# Shaping a minibinder for a bacterial nucleotidyltransferase domain protein

Our target is a bacterial nucleotidyltransferase domain-containing protein, or possibly one domain of it. The site consists mainly of a helix bearing both hydrophobic and charged side chains, a neighbouring strand, and the short stretch beyond that strand.

Here is the target: MKTQPTKAQQTNPGPGPADISPEEMEVYRASARRRRMVRLQEVEARYHRAWETARRAAALLKEKYGIRQVWVFGSLVRRERFHSRSDIDLAVPALDDKVWLRAVRDLLDLDPEFSIDLVELEHGSPSLRATVYEEGEEL

And here is our starting binder, 63 residues long: MSRRRRERRIRRRLEQYRSLFLKIVQRARKFEDPEEAFVLIRRRLIDFFEEFFEFLREALRAA

Computed backbone of the complex, before any changes:
């Protein structure tokens, strides 16, 4: 009569994050900090380019279309809300339809980095108008 | 200008008209009154299609 040996199986832990040395972990953390700082600097640079483009847009609207009042509002005036995908929000008095169409077309061509949303104050809600008048910056 | 460069220019103009169409429709979502939005969209689409069809006519003549 032959007895087969019984073998208990034991599970060993494989390699994992706990096997990373303190020195290796610090390299990863330093790299992550550098990438975060680069991203913050990129958003900062984009914010300044957005303001530059907003001023160019206002100049175009005033000089080509005779629009007398242009406000910037939204994330450009609330810096804490500005991020890598933020648009440029401009407000103007209501425009004639053909002027509006031509102005928006020109704004679409102005700078491929930014989408410019052109709002006509008389067509907006009362809360939108209050936001523009209270928080906006006239260009 | 080569035929390939002309085709790229036409495609760029078509994309610009697409973006303008979207601006007309998306602007309506900021209206408080849906009927007021519809009236404005309709008026602006009429002007848009007048310009777009003129572009198409010019593009076909240049072909």
């Amino acid at each position: 009569m032959k007895t087969q040996p019984t073998k208990a199986q034991q599970t060993n832990p494989g390699p994992g994050p706990a096997d990373i040395s303190p020195e290796e972990m610090e390299v990863y953390r330093a790299s992550a900090r550098r990438r975060r700082m680069v991203r913050l600097q990129e958003v900062e640079a984009r914010y300044h380019r957005a303001w530059e483009t907003a001023r160019r847009a206002a100049a175009l609207l005033k000089e080509k279309y005779g629009i007398r009042q242009v406000w910037v509002f939204g994330s450009l005036v609330r810096r804490e809300r500005f991020h890598s995908r933020s648009d440029i929000d401009l407000a103007v008095p209501a425009l004639d339809d053909k002027v509006w169409l031509r102005a928006v077309r020109d704004l679409l061509d102005l700078d491929p980095e930014f989408s410019i949303d052109l709002v006509e104050l008389e067509h907006g809600s009362p809360s939108l108008r209050a936001t523009v008048y209270e928080e906006g910056e006239e260009l | 200008m080569s035929r390939r460069r002309r085709e790229r220019r036409i495609r760029r103009r078509l994309e610009q008209y697409r973006s303008l169409f979207l601006k007309i429709v998306q602007r309506a979502r900021k209206f408080e009154d849906p009927e007021e939005a519809f009236v404005l969209i309709r008026r602006r689409l009429i002007d848009f299609f007048e310009e777009f069809f003129e572009f198409l006519r010019e593009a076909l003549r240049a072909a």

The binder meets the site with two helices, and each round makes substitutions in the best design so far. All structures and outcomes here are computed, not measured, so real binding may differ.

## Round 1: Y17F

It would seem that Y17F leaves predicted affinity where it was. On the binder's first helix, neither tyrosine nor phenylalanine makes a lasting contact with the target, so the hydroxyl appears dispensable. We keep the starting design.

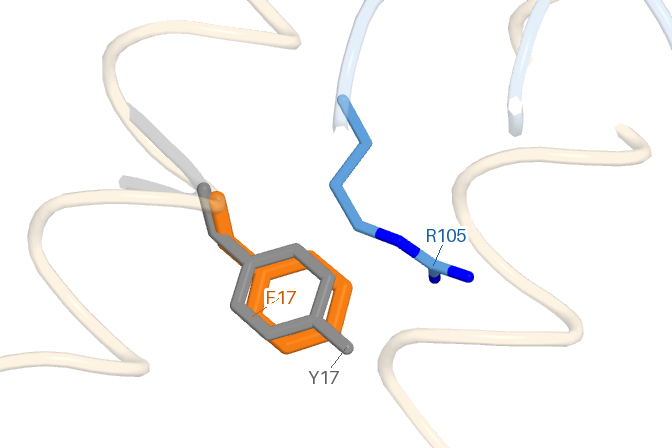
Y17F near target R105, with the old side chain gray, the new one orange and target residues blue. Here and below, any dashes link polar atoms that lie close in one sampled model; the discussion ignores those that don't recur across predictions.

## Round 2: F31L/R43Y

The F31L/R43Y variant is expected to bind far less tightly than the starting design. The binder's loop residue F31 rests against target H123, and R43, on its second helix, forms a salt bridge with target D97. Tyrosine cannot supply that charge, but the variant has no reliable placement, and either substitution could be responsible.

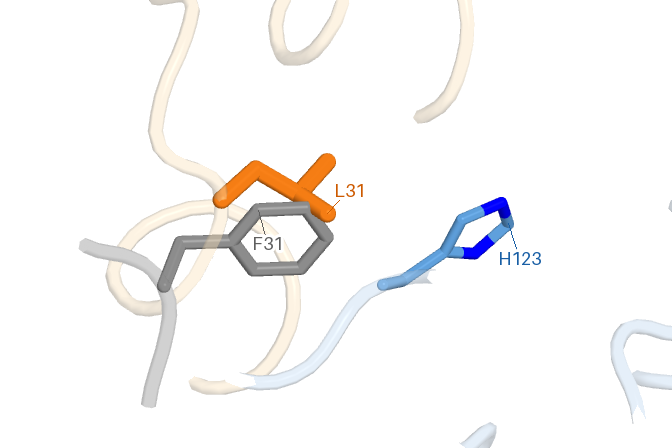
F31L beside target H123.

## Round 3: L20E

When L20E is introduced, the modelled complex is far weaker. The binder's L20 nestles against target L101, V104 and L108, whereas the glutamate variant cannot be positioned with confidence. Burying a charge among these hydrophobic residues probably costs too much.

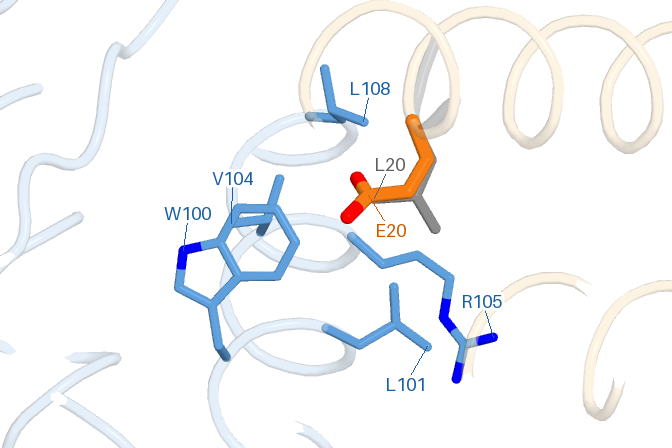
L20E laid onto the earlier pose, with target W100, L101, V104, R105 and L108.

## Round 4: I24V/F31I

When you put I24V/F31I into the binder, predicted affinity holds. The smaller valine still meets target W100 from the first helix, while isoleucine only grazes target H123. An aromatic ring at binder position 31 therefore looks optional. We adopt neither substitution.

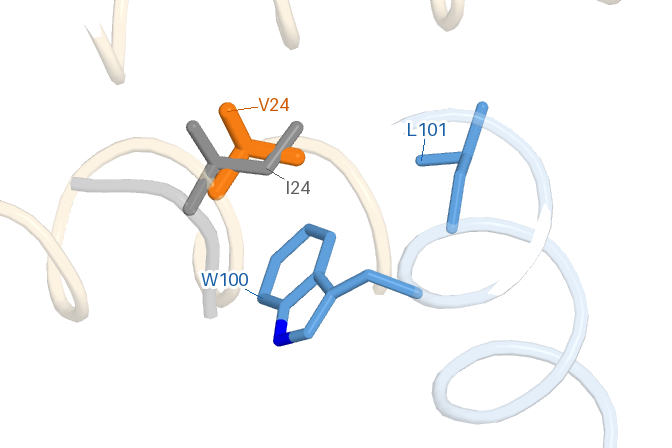
I24V with target W100 and L101.

## Round 5: L40N

L40N seems to leave computed affinity unchanged. Leucine on the second helix leans on target H123; asparagine merely brushes H123 and D97. A new backbone hydrogen bond between binder E32 and target H123 may compensate. The starting design stays.

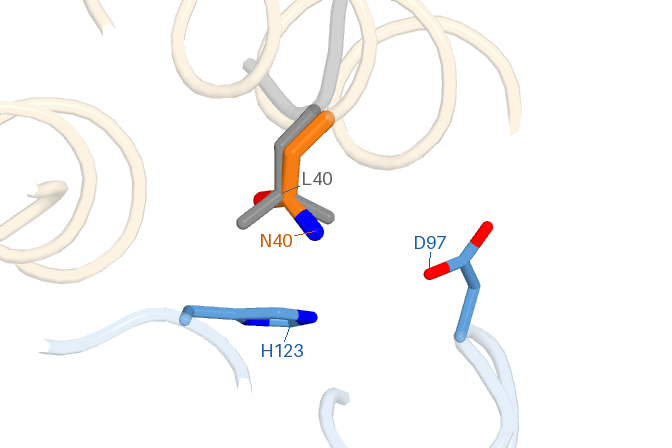
L40N with target D97 and H123.

## Round 6: Q16I

The Q16I variant is predicted to bind far more tightly than the starting design. Glutamine on the first helix hydrogen-bonds to target D109, whereas isoleucine lies against both L108 and D109, plausibly extending the hydrophobic interface.

Elsewhere, binder R12 gains a salt bridge with target D109, and binder L20 and F48 pick up contacts with target R105 and L101, respectively. We carry Q16I forward.

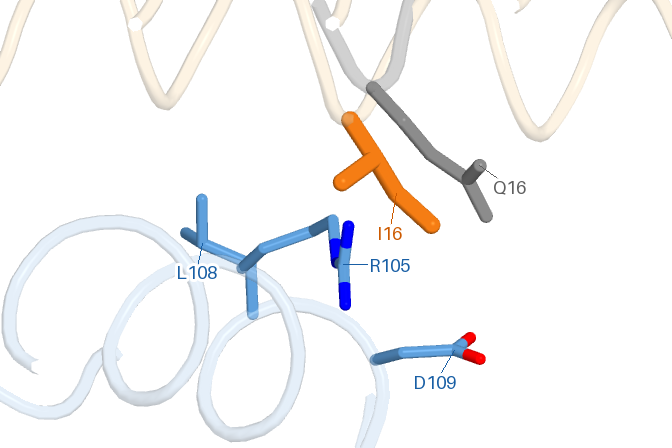
Q16I with target R105, L108 and D109.

## Round 7: F48M

With F48M introduced, the predicted complex is far weaker. Methionine on the second helix still touches target L101, as phenylalanine does, but binder I16 leaves target L108 and D109 for R105. Perhaps the rigid ring helps hold the binder's helices in register. F48 stays.

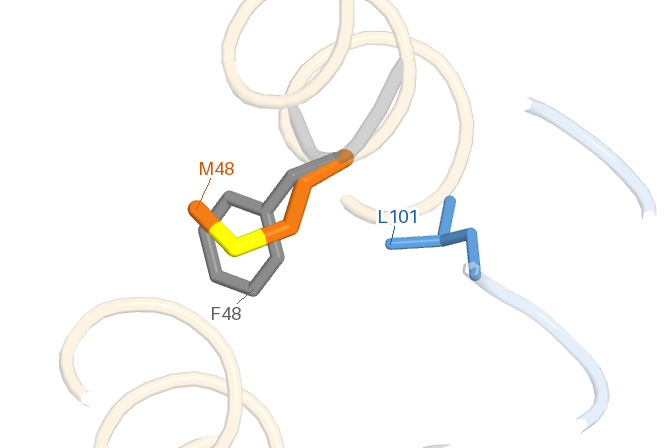
F48M beside target L101.

## Round 8: Y17N/K30N

Put Y17N/K30N into the binder, and expected affinity holds. Position 17 goes from skimming target R105 to hydrogen-bonding with it. Position 30, also on the first helix, trades its salt bridge with target D117 for faint contact with H123, G124 and S125. Gain and loss may cancel, and we keep neither substitution.

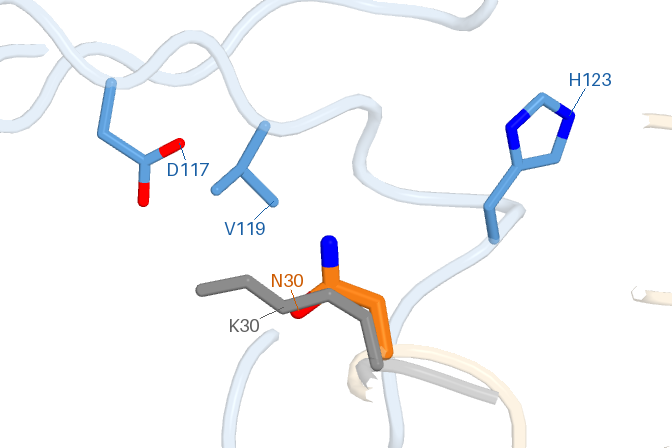
K30N with target D117, V119 and H123.

## Round 9: R12K

It would seem that R12K leaves modelled affinity where it was. Both side chains reach from the first helix to form a salt bridge with target D109, suggesting that either positive group serves. We stay with arginine.

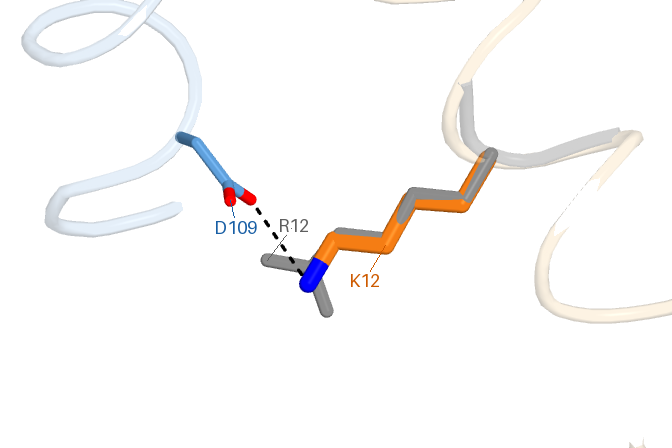
R12K beside target D109.

## Round 10: Y17Q/D47Y

The Y17Q/D47Y variant is expected to bind about as well as the best design so far. Position 17 still only skims target R105. On the second helix, D47 pairs with target K98 but sits near the like charge of D97; tyrosine instead lies against both, and against L101. Binder L20 and F48 lose some contacts, possibly offsetting that gain. Neither substitution is kept.

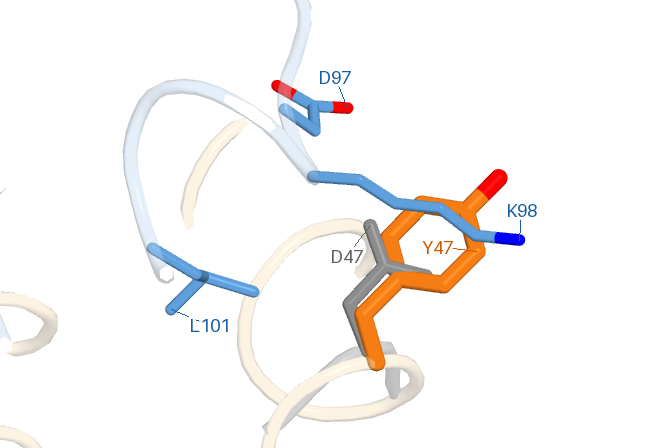
D47Y with target D97, K98 and L101.

## Round 11: D47K/E51D

When D47K/E51D is introduced, the computed complex is about as tight as before. Lysine hardly reaches target D97 and L101, and binder positions 47 and 50 both lose their salt bridges to target K98. The shorter acid at 51 retains contact with target L101 and bridges to R102 and R105. Pairing with K98 looks inessential, but we keep neither substitution.

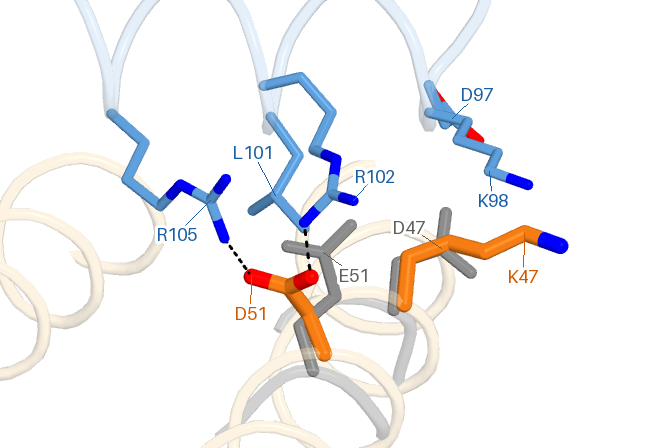
D47K/E51D with target D97, K98, L101, R102 and R105.

## Round 12: L20K

When you put L20K into the binder, predicted affinity falls sharply. Leucine now contacts target L101, V104, R105 and L108, and with lysine no dependable arrangement emerges. Both charges have fared badly here, which points to a need for a hydrophobic side chain.

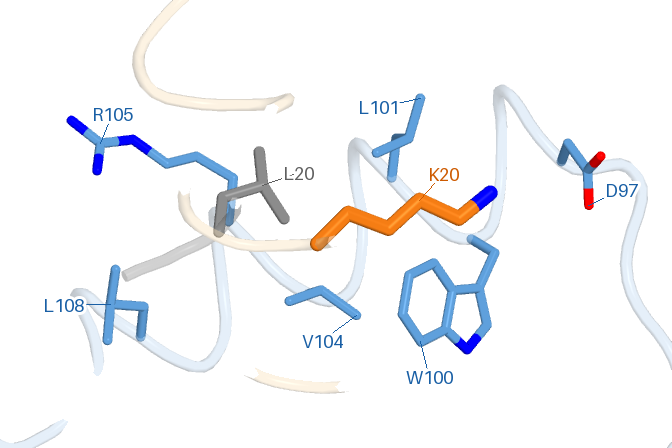
L20K with target D97, W100, L101, V104, R105 and L108.

## Round 13: F48N/E50R

F48N/E50R appears to leave modelled affinity far lower. We remove the ring that meets target L101 and reverse the charge that pairs with target K98. Either could hurt, and the variant's placement is too uncertain to show new contacts, though round 7 already marks F48 as sensitive.

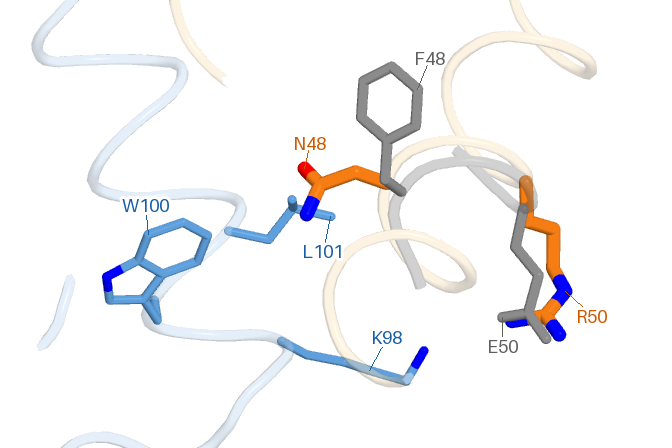
F48N/E50R laid onto the earlier pose, with target K98, W100 and L101.

## Round 14: R27K/D47L

The R27K/D47L variant is predicted to bind more tightly than the best design so far. On the first helix, R27 pairs with target D117 and hydrogen-bonds to the L118 backbone; lysine instead pairs with target E120 and rests on H123. Leucine at 47 lies against target D97 and K98, giving up a salt bridge but removing a repulsion. Binder I24 also gains target L101, while binder E50 loses its bridge to K98.

We cannot credit either substitution alone, especially since earlier variants without D47 brought no gain. Both go forward.

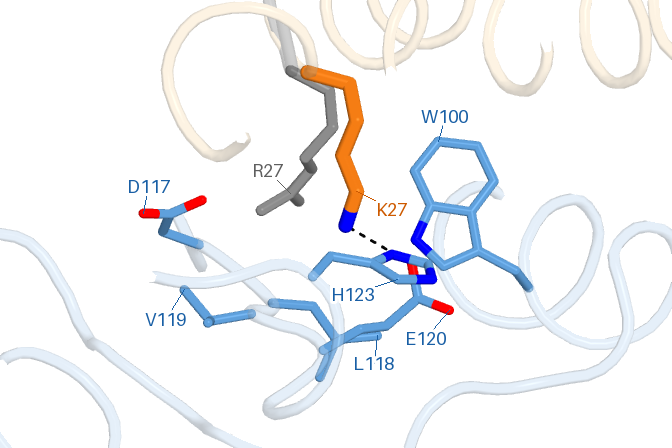
R27K with target W100, D117, L118, V119, E120 and H123.

## Round 15: I24V/R43K

With I24V/R43K introduced, the modelled complex is about equally tight. Valine keeps target W100 but loses L101, and lysine only brushes target D97, where arginine makes a salt bridge. Those lost contacts seem expendable, though we adopt neither substitution.

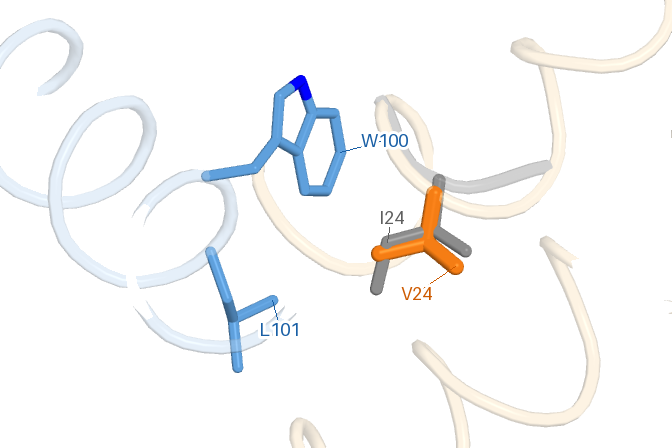
I24V with target W100 and L101.

## Round 16: R11A

Put R11A into the binder, and computed affinity holds. Neither side chain steadily engages the target from this spot on the first helix, so there is probably little to lose. R11 stays.

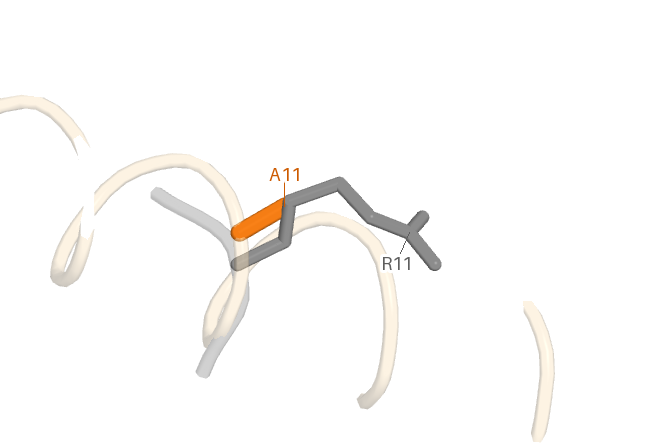
R11A, with no target residue close enough to draw.

## Round 17: I24Y

It would seem that I24Y leaves predicted affinity far lower. Isoleucine meets target W100 and L101, while tyrosine meets only W100. Valine loses that same L101 contact harmlessly, so bulk is the likelier problem. Consistent with this, binder L20, K23 and K27 lose their contacts with target L101, V104 and H123, respectively. We keep isoleucine.

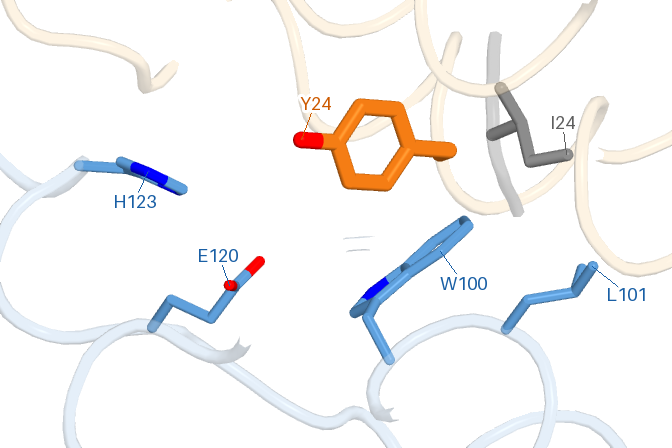
I24Y with target W100, L101, E120 and H123.

## Round 18: S19R

The S19R variant is expected to bind about as well as the best design so far. Serine and arginine both lie against target L108, suggesting that this first-helix position has room for a longer side chain but gains nothing from it. Serine stays.

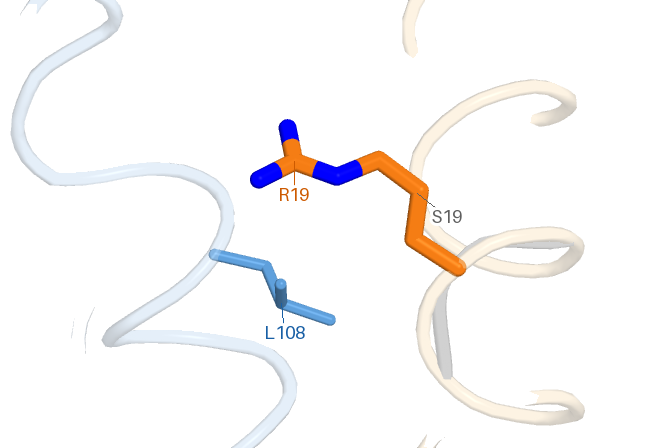
S19R beside target L108.

## Q16I/R27K/D47L, and what this target wants

The best design overall carries Q16I/R27K/D47L. It is predicted to bind far more tightly than the start, with a confidently modelled interface.

Here is its sequence: MSRRRRERRIRRRLEIYRSLFLKIVQKARKFEDPEEAFVLIRRRLILFFEEFFEFLREALRAA

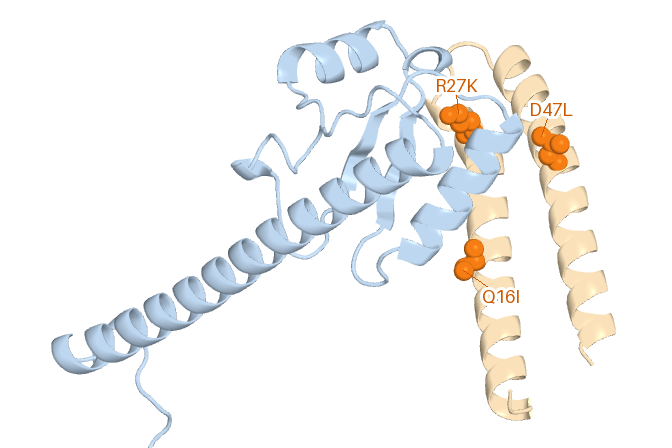
The final complex, with the target pale blue, the binder pale orange and the Q16I/R27K/D47L side chains as orange spheres.

So what do the predictions favor? At the centre, they favor hydrophobic side chains along the target helix: binder I16 against target L108, L20 among target L101, V104 and L108, isoleucine or valine at 24 against target W100, and phenylalanine at 48 against target L101.

Around that core, they favor binder K27 and L47 together, the lysine facing target E120 and the leucine over target D97 and K98. Other charged contacts look more forgiving: binder position 12 accepts either arginine or lysine opposite target D109, and position 51 accepts either acid opposite target R102 and R105.

The predictions argue against a charge at binder position 20, a bulky ring at 24, replacing F48, and the F31L/R43Y combination.